The target is a Rhodococcus copper-binding protein of the plastocyanin/azurin family.

Target sequence: MRALGATIATGLLVASVLAGTAGPAQARTKVVEINNMAFWPSTARILMGDTVTWEFTDEGVEHNVTATARATSQDNFASETMSEGDFSHTFMRQGTYPYVCTLHPQMGGTVIVR

Starting nanobody, numbered sequentially: QVQLVESGGGLVQPGGSLRLSCAASGFTFSRNRMNWVRQPPGKGLEWVSAITIKRGVGYYADSVEGRFTIIRDNDKKMVYLQMTSLKTEDTAVYYCARVRRGGSGEDPSWFEPEGQGTQVTVSS

Co-folded model of the target and the binder:
Amino acid sequence: MRALGATIATGLLVASVLAGTAGPAQARTKVVEINNMAFWPSTARILMGDTVTWEFTDEGVEHNVTATARATSQDNFASETMSEGDFSHTFMRQGTYPYVCTLHPQMGGTVIVR
Amino acid sequence: QVQLVESGGGLVQPGGSLRLSCAASGFTFSRNRMNWVRQPPGKGLEWVSAITIKRGVGYYADSVEGRFTIIRDNDKKMVYLQMTSLKTEDTAVYYCARVRRGGSGEDPSWFEPEGQGTQVTVSS
């Protein structure tokens, strides 16, 4: 009658596996607060593709976020000098990314990207 | 006069839930990162959770992440800690706190409890 019923060993693999296994790989945003003359948390641990958003909440005090020359990556980031608002950077490469506020040399932090 | 008044503690069985409240007055609440810290019996303070100023993002110690939720209400000057799946090691006096001036909030020494705290006891 129908040999056709047997043929459907089909590209079953093809579509269904790929479509079914993709959990939401959502890029996340990690907040670092600039307040009280400090970056908090001082170490931000994120995954590749995540964004760090620095929130400037130290009212009336100017700061910036500036990657240091000793970063293990060539991915340099630097904000404007700001007293309010946000600065964001999306990290696409694994590594350790130290940074400072250049106006306050003792203010430093690190982003660790896995 | 700065006041932080904690409430909502009690005795609960393992796996239970509690919601702690912290009423704040005497300072500009909306300009402060607010925290929960706790003191287990016979131990020093340990940091539990914090909530950021602008976006109200909650951060948690590893030991409580996934079980506790911090919430702030700037209009009411309130901080809450919703605790679920409580364990015996969660037994402590809980305090809400601000970070000391000049502190980063990474070390318990940067927190200054200002209220009496609220006792949470998790016991079978």

All structures and binding effects described here come from computation rather than experiment.

## R31N/K54D

In the starting binder, Arg31 forms a salt bridge with target Glu59, while Lys54 lies against target Glu55 and pairs with Asp86. The R31N/K54D mutant ranks far worse, so the starting design remains the incumbent. No reliable binding mode emerges, probably because positive charges are removed and a negative one is added beside acidic target residues.

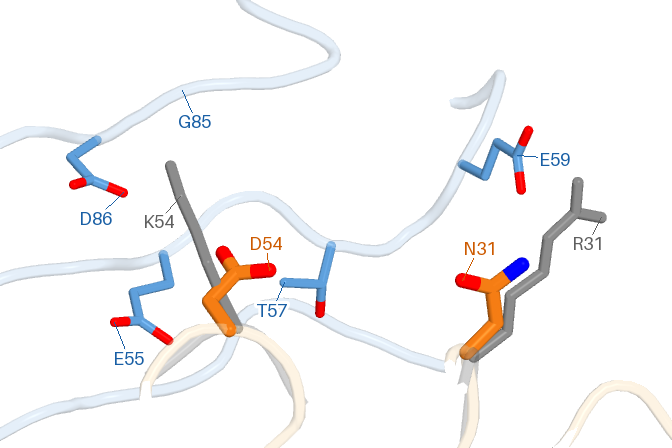
R31N/K54D overlaid on the earlier pose near target Glu55, Glu59 and Asp86, with old side chains gray, new ones orange and target residues blue. These views use one predicted model apiece and draw its polar contacts as dashes; the text follows the consensus of the predictions, so the two can differ.

## R33K/Y59F

Binder Arg33 pairs with target Glu33 and rests on Trp40. Binder Tyr59 touches target Lys30, Trp40 and Pro41 and hydrogen-bonds to the Val31 backbone. R33K/Y59F underperforms severely in silico and is dropped. Its placement on the target is uncertain. Lysine may not reproduce arginine's reach and flat charged group, although the two changes are not separated here.

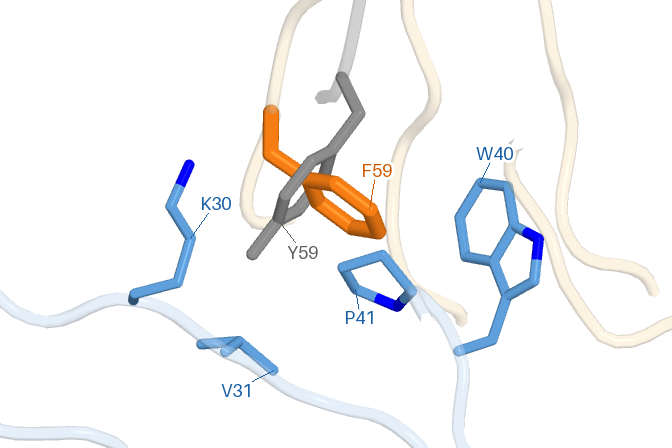
Y59F beside target Lys30, Val31, Trp40 and Pro41.

## K54R/G58A

K54R/G58A alters the binder lysine facing target Glu55 and Asp86, along with a glycine that has no lasting target contact. The mutant ranks worse and is not kept. Arg54 retains the Asp86 salt bridge, meets target Thr57 and hydrogen-bonds to the Gly85 backbone, but binder Gly102 loses its backbone hydrogen bond to target Asn36. Either change might shift how the binder sits.

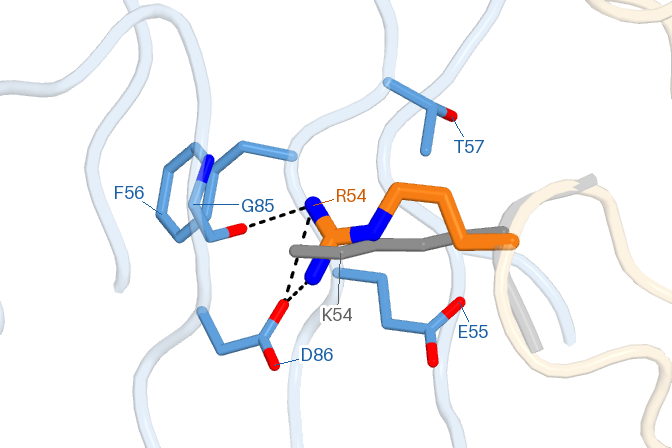
K54R with target Glu55, Thr57, Gly85 and Asp86.

## K54L/Y59F

K54L/Y59F removes the binder charge paired with target Asp86 and the hydroxyl bonded to the target Val31 backbone. This mutant is expected to be a stronger binder and becomes the incumbent. Leu54 still lies against target Glu55, and Phe59 contacts target Val31, Trp40 and Pro41. Nonpolar packing may compensate for the lost polar bonds. Since Phe59 is tolerated here, R33K is the likelier cause of the R33K/Y59F result.

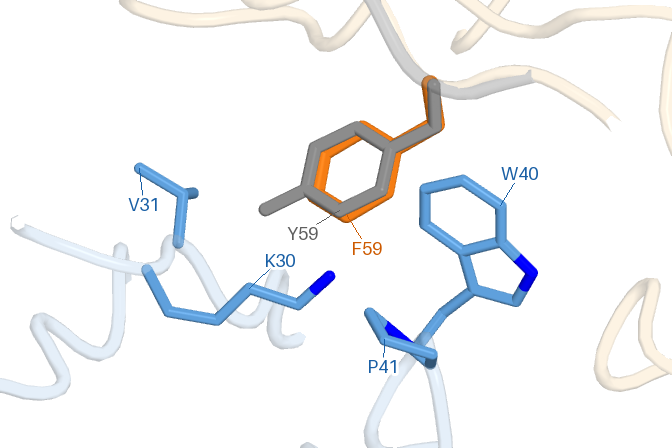
Y59F among target Lys30, Val31, Trp40 and Pro41.

## V57T

Binder Val57 sits against target Val31. V57T outperforms the incumbent in silico and is carried forward. Threonine keeps the same contact, so the contacts do not explain the gain; a polar group of similar shape may suit a partly exposed site.

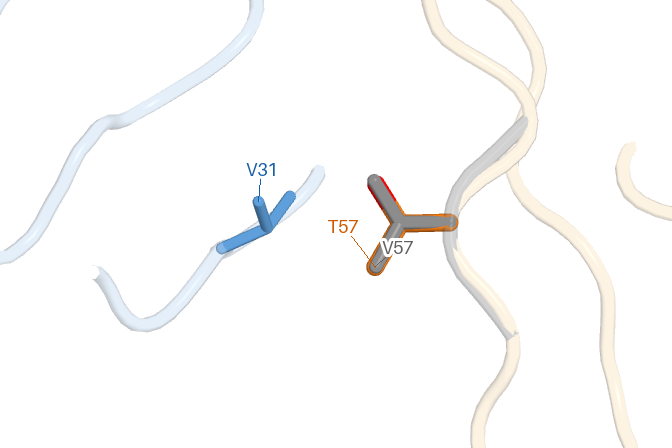
V57T next to target Val31, with the old binder overlaid on the new pose.

## R101E/W110E

Binder Arg101 only grazes target Asn36, and binder Trp110 makes no persistent target contact. R101E/W110E ranks better, and both changes enter the incumbent. Neither new glutamate engages the target steadily. Binder Glu106 gains a hydrogen bond to target Trp40, while binder Arg100 loses its backbone bond to Asn36. This suggests a loop adjustment, which cannot be credited to either change alone.

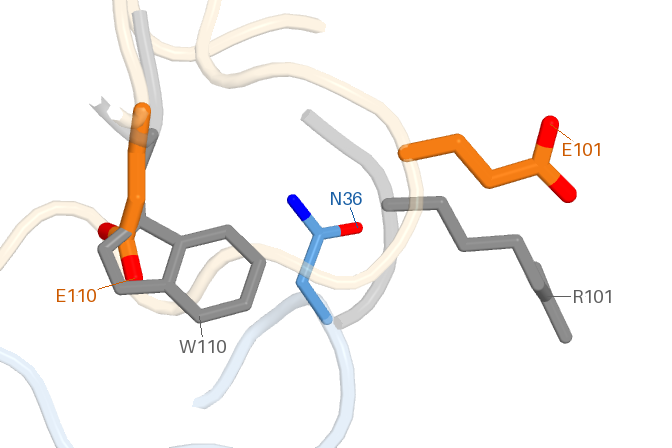
R101E/W110E shown with target Asn36.

## F59P

F59P replaces the binder ring that covers target Val31, Trp40 and Pro41. A much weaker binder is expected, and the incumbent stands. The mutant has no well-defined position on the target. Proline removes the aromatic surface and probably also distorts the binder's backbone.

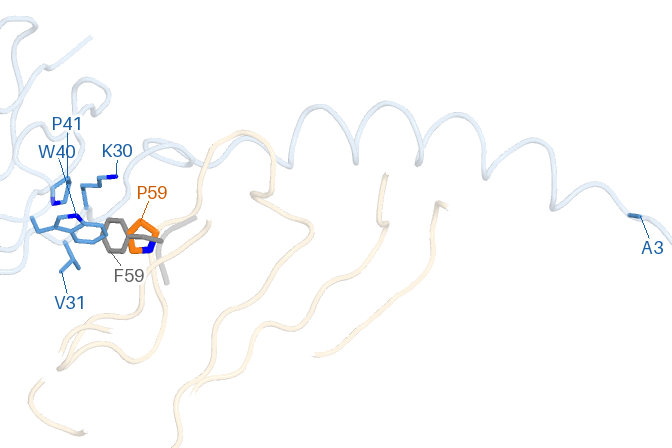
F59P near target Val31, Trp40 and Pro41.

## S104D

Binder Ser104 lightly brushes target Ala38 and Trp40. With S104D the design ranks worse, so serine stays. Asp104 makes only marginal contact with Trp40, and binder Glu106 loses hydrogen bonds to target Trp40 and Ser42. The added carboxylate may repel Glu106 and unsettle the loop.

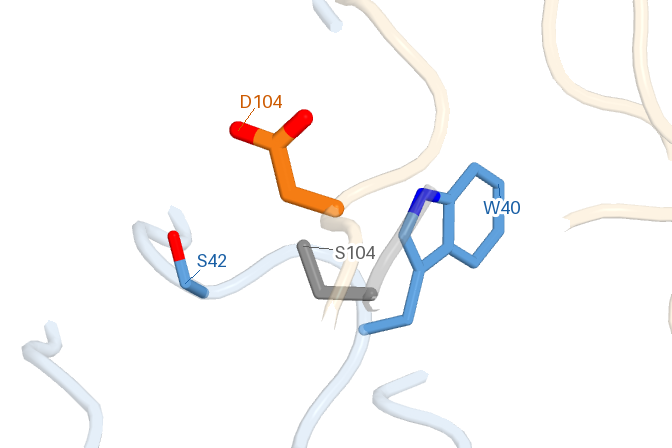
S104D near target Trp40 and Ser42, with the old binder superimposed on the new pose.

## R33V/V99H

Binder Arg33 engages target Glu33 and Trp40, whereas binder Val99 scarcely reaches target Asn36. R33V/V99H underperforms by a wide margin in silico and is discarded. No dependable complex is predicted. Loss of the salt bridge is a plausible cause, though the larger histidine may contribute.

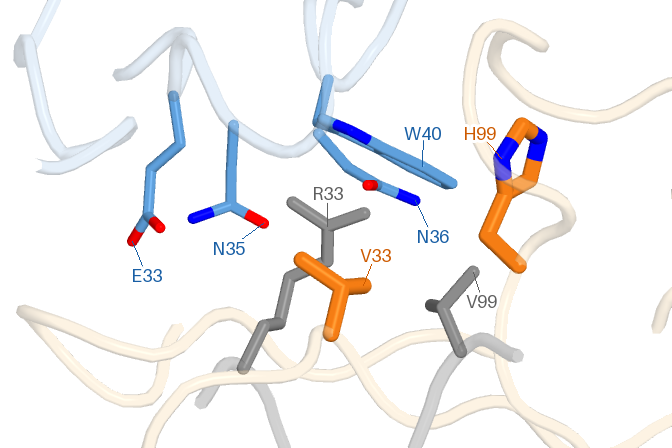
R33V/V99H with target Glu33, Asn36 and Trp40.

## I53V

Binder Ile53 contacts target Glu33 and Thr57, and its backbone hydrogen-bonds to Glu33. I53V is expected to be a weaker binder and is not adopted. Valine keeps the same partners and the hydrogen bond, leaving no obvious explanation in the contacts. Its shorter side chain may fill the space less well.

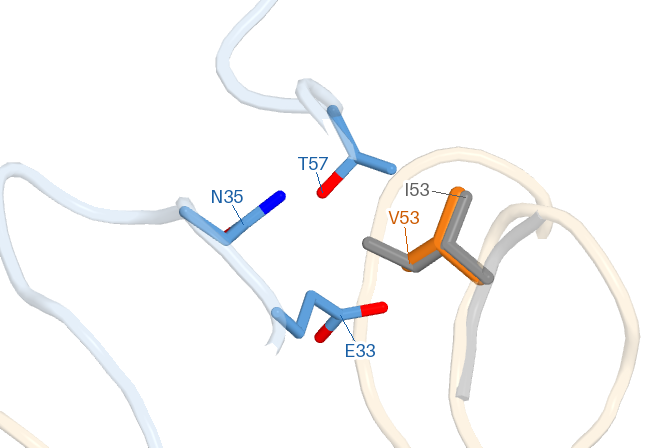
I53V beside target Glu33, Asn35 and Thr57.

## F59Y

F59Y restores the starting hydroxyl to the binder ring lying against target Val31, Trp40 and Pro41. The reversion ranks worse, and Phe59 is retained. Tyrosine regains the Val31 backbone hydrogen bond but leans on target Lys30 instead of Val31. This single change isolates a preference for phenylalanine, perhaps because the hydrogen bond does not repay the cost of burying a hydroxyl.

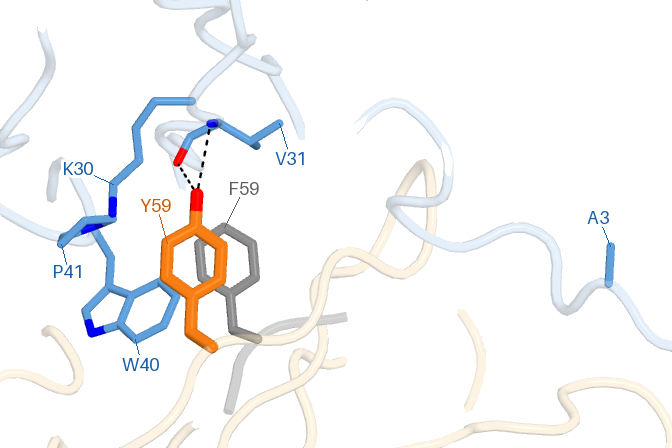
F59Y with target Lys30, Val31, Trp40 and Pro41.

## T52H/R55Y

Binder Thr52 touches target Glu33, and binder Arg55 forms salt bridges with target Glu55 and Asp86. T52H/R55Y ranks far worse, leaving the incumbent in place. The mutant cannot be placed reliably. Tyrosine lacks the charge to match those acids, and histidine may crowd Glu33; either could be responsible.

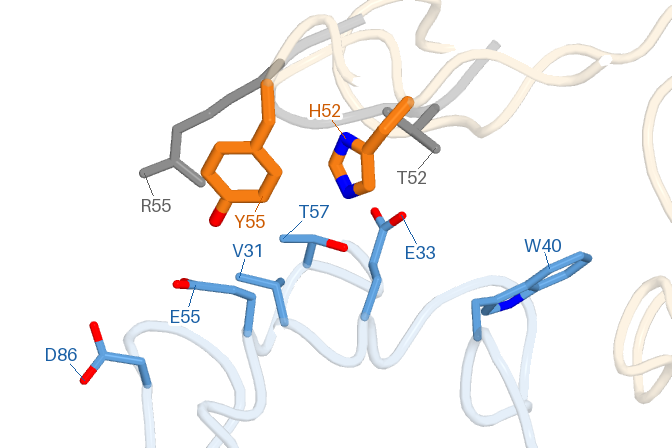
T52H/R55Y near target Glu33, Glu55 and Asp86.

## R55K/G105Y

R55K/G105Y alters the same binder arginine together with Gly105, whose backbone hydrogen-bonds to target Trp40. In silico the mutant underperforms heavily, and neither change is kept. Its binding mode is unresolved. Lysine may span target Glu55 and Asp86 less well than arginine, or tyrosine may disrupt a loop shape that needs glycine.

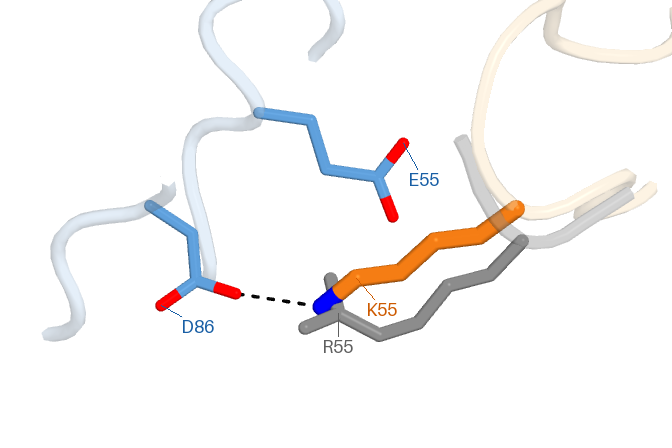
R55K facing target Glu55 and Asp86.

## R33K/L54D

Binder Arg33 contacts target Glu33 and Trp40, and binder Leu54 rests on target Glu55. R33K/L54D is expected to be a far weaker binder and is rejected. No convincing arrangement is found, as with earlier mutants carrying Lys33 or Asp54. Aspartate probably repels Glu55, and a positive charge alone may not suffice at position 33.

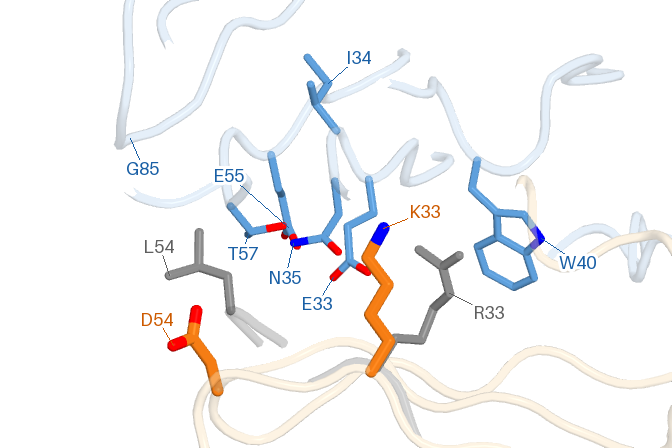
R33K/L54D overlaid on the earlier pose near target Glu33, Trp40 and Glu55.

## P108V

Binder Pro108 has no sustained contact with the target. P108V ranks about level with the incumbent, which is retained. Valine likewise finds no steady partner, consistent with a position that contributes little to the interface.

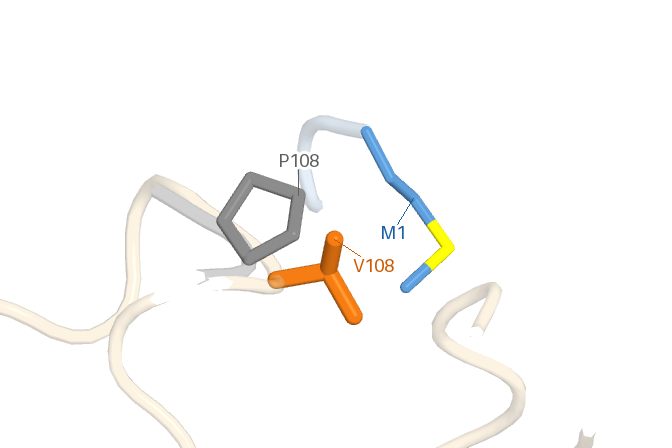
P108V shown with target Met1.

## R33E/V99L

R33E/V99L reverses the binder charge beside target Glu33 and Trp40 and enlarges the valine that skims target Asn36. It ranks far worse and is set aside. The prediction settles on no clear complex. Repulsion between the facing glutamates is a likely reason, although the effect of Leu99 is not isolated.

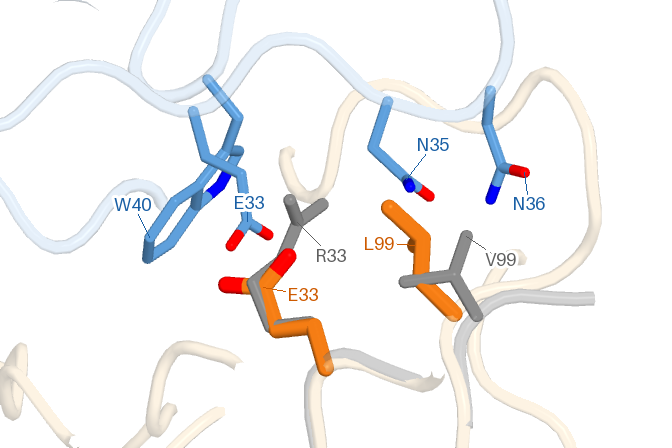
R33E/V99L superimposed on the earlier pose near target Glu33, Asn36 and Trp40.

## Final design and target preferences

The best design carries K54L/V57T/Y59F/R101E/W110E. It ranks far better than the start, and its interface is predicted with confidence.

Final sequence: QVQLVESGGGLVQPGGSLRLSCAASGFTFSRNRMNWVRQPPGKGLEWVSAITILRGTGFYADSVEGRFTIIRDNDKKMVYLQMTSLKTEDTAVYYCARVREGGSGEDPSEFEPEGQGTQVTVSS

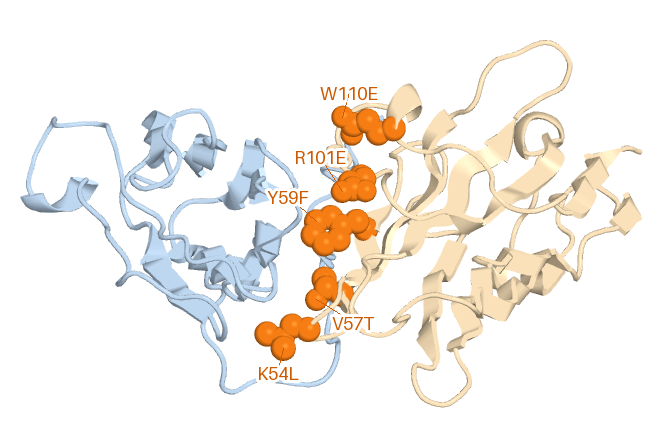
The final complex, with the target pale blue, the binder pale orange and side chains that differ from the start as orange spheres.

The predictions favor arginines at binder positions 31, 33 and 55, facing target Glu59, Glu33 and the Glu55/Asp86 pair, respectively. Every mutant replacing one ranks far worse, even with lysine at 33 or 55, although each also carries a second change.

They also favor binder phenylalanine at 59 against target Val31, Trp40 and Pro41, isoleucine over valine at 53, and threonine over valine at 57. Position 54 accepts leucine and needs no salt bridge. In the binder's long loop, the Gly103 and Gly105 backbones hydrogen-bond to target Asn36 and Trp40, and Glu106 bonds to target Trp40 and Ser42.

Glutamates at binder positions 101 and 110, which lack steady target contact, are favored as a pair. The predictions argue against proline or tyrosine at 59 and aspartate at 104 and, less directly, against acidic residues at 33 or 54 and a bulky side chain at 105.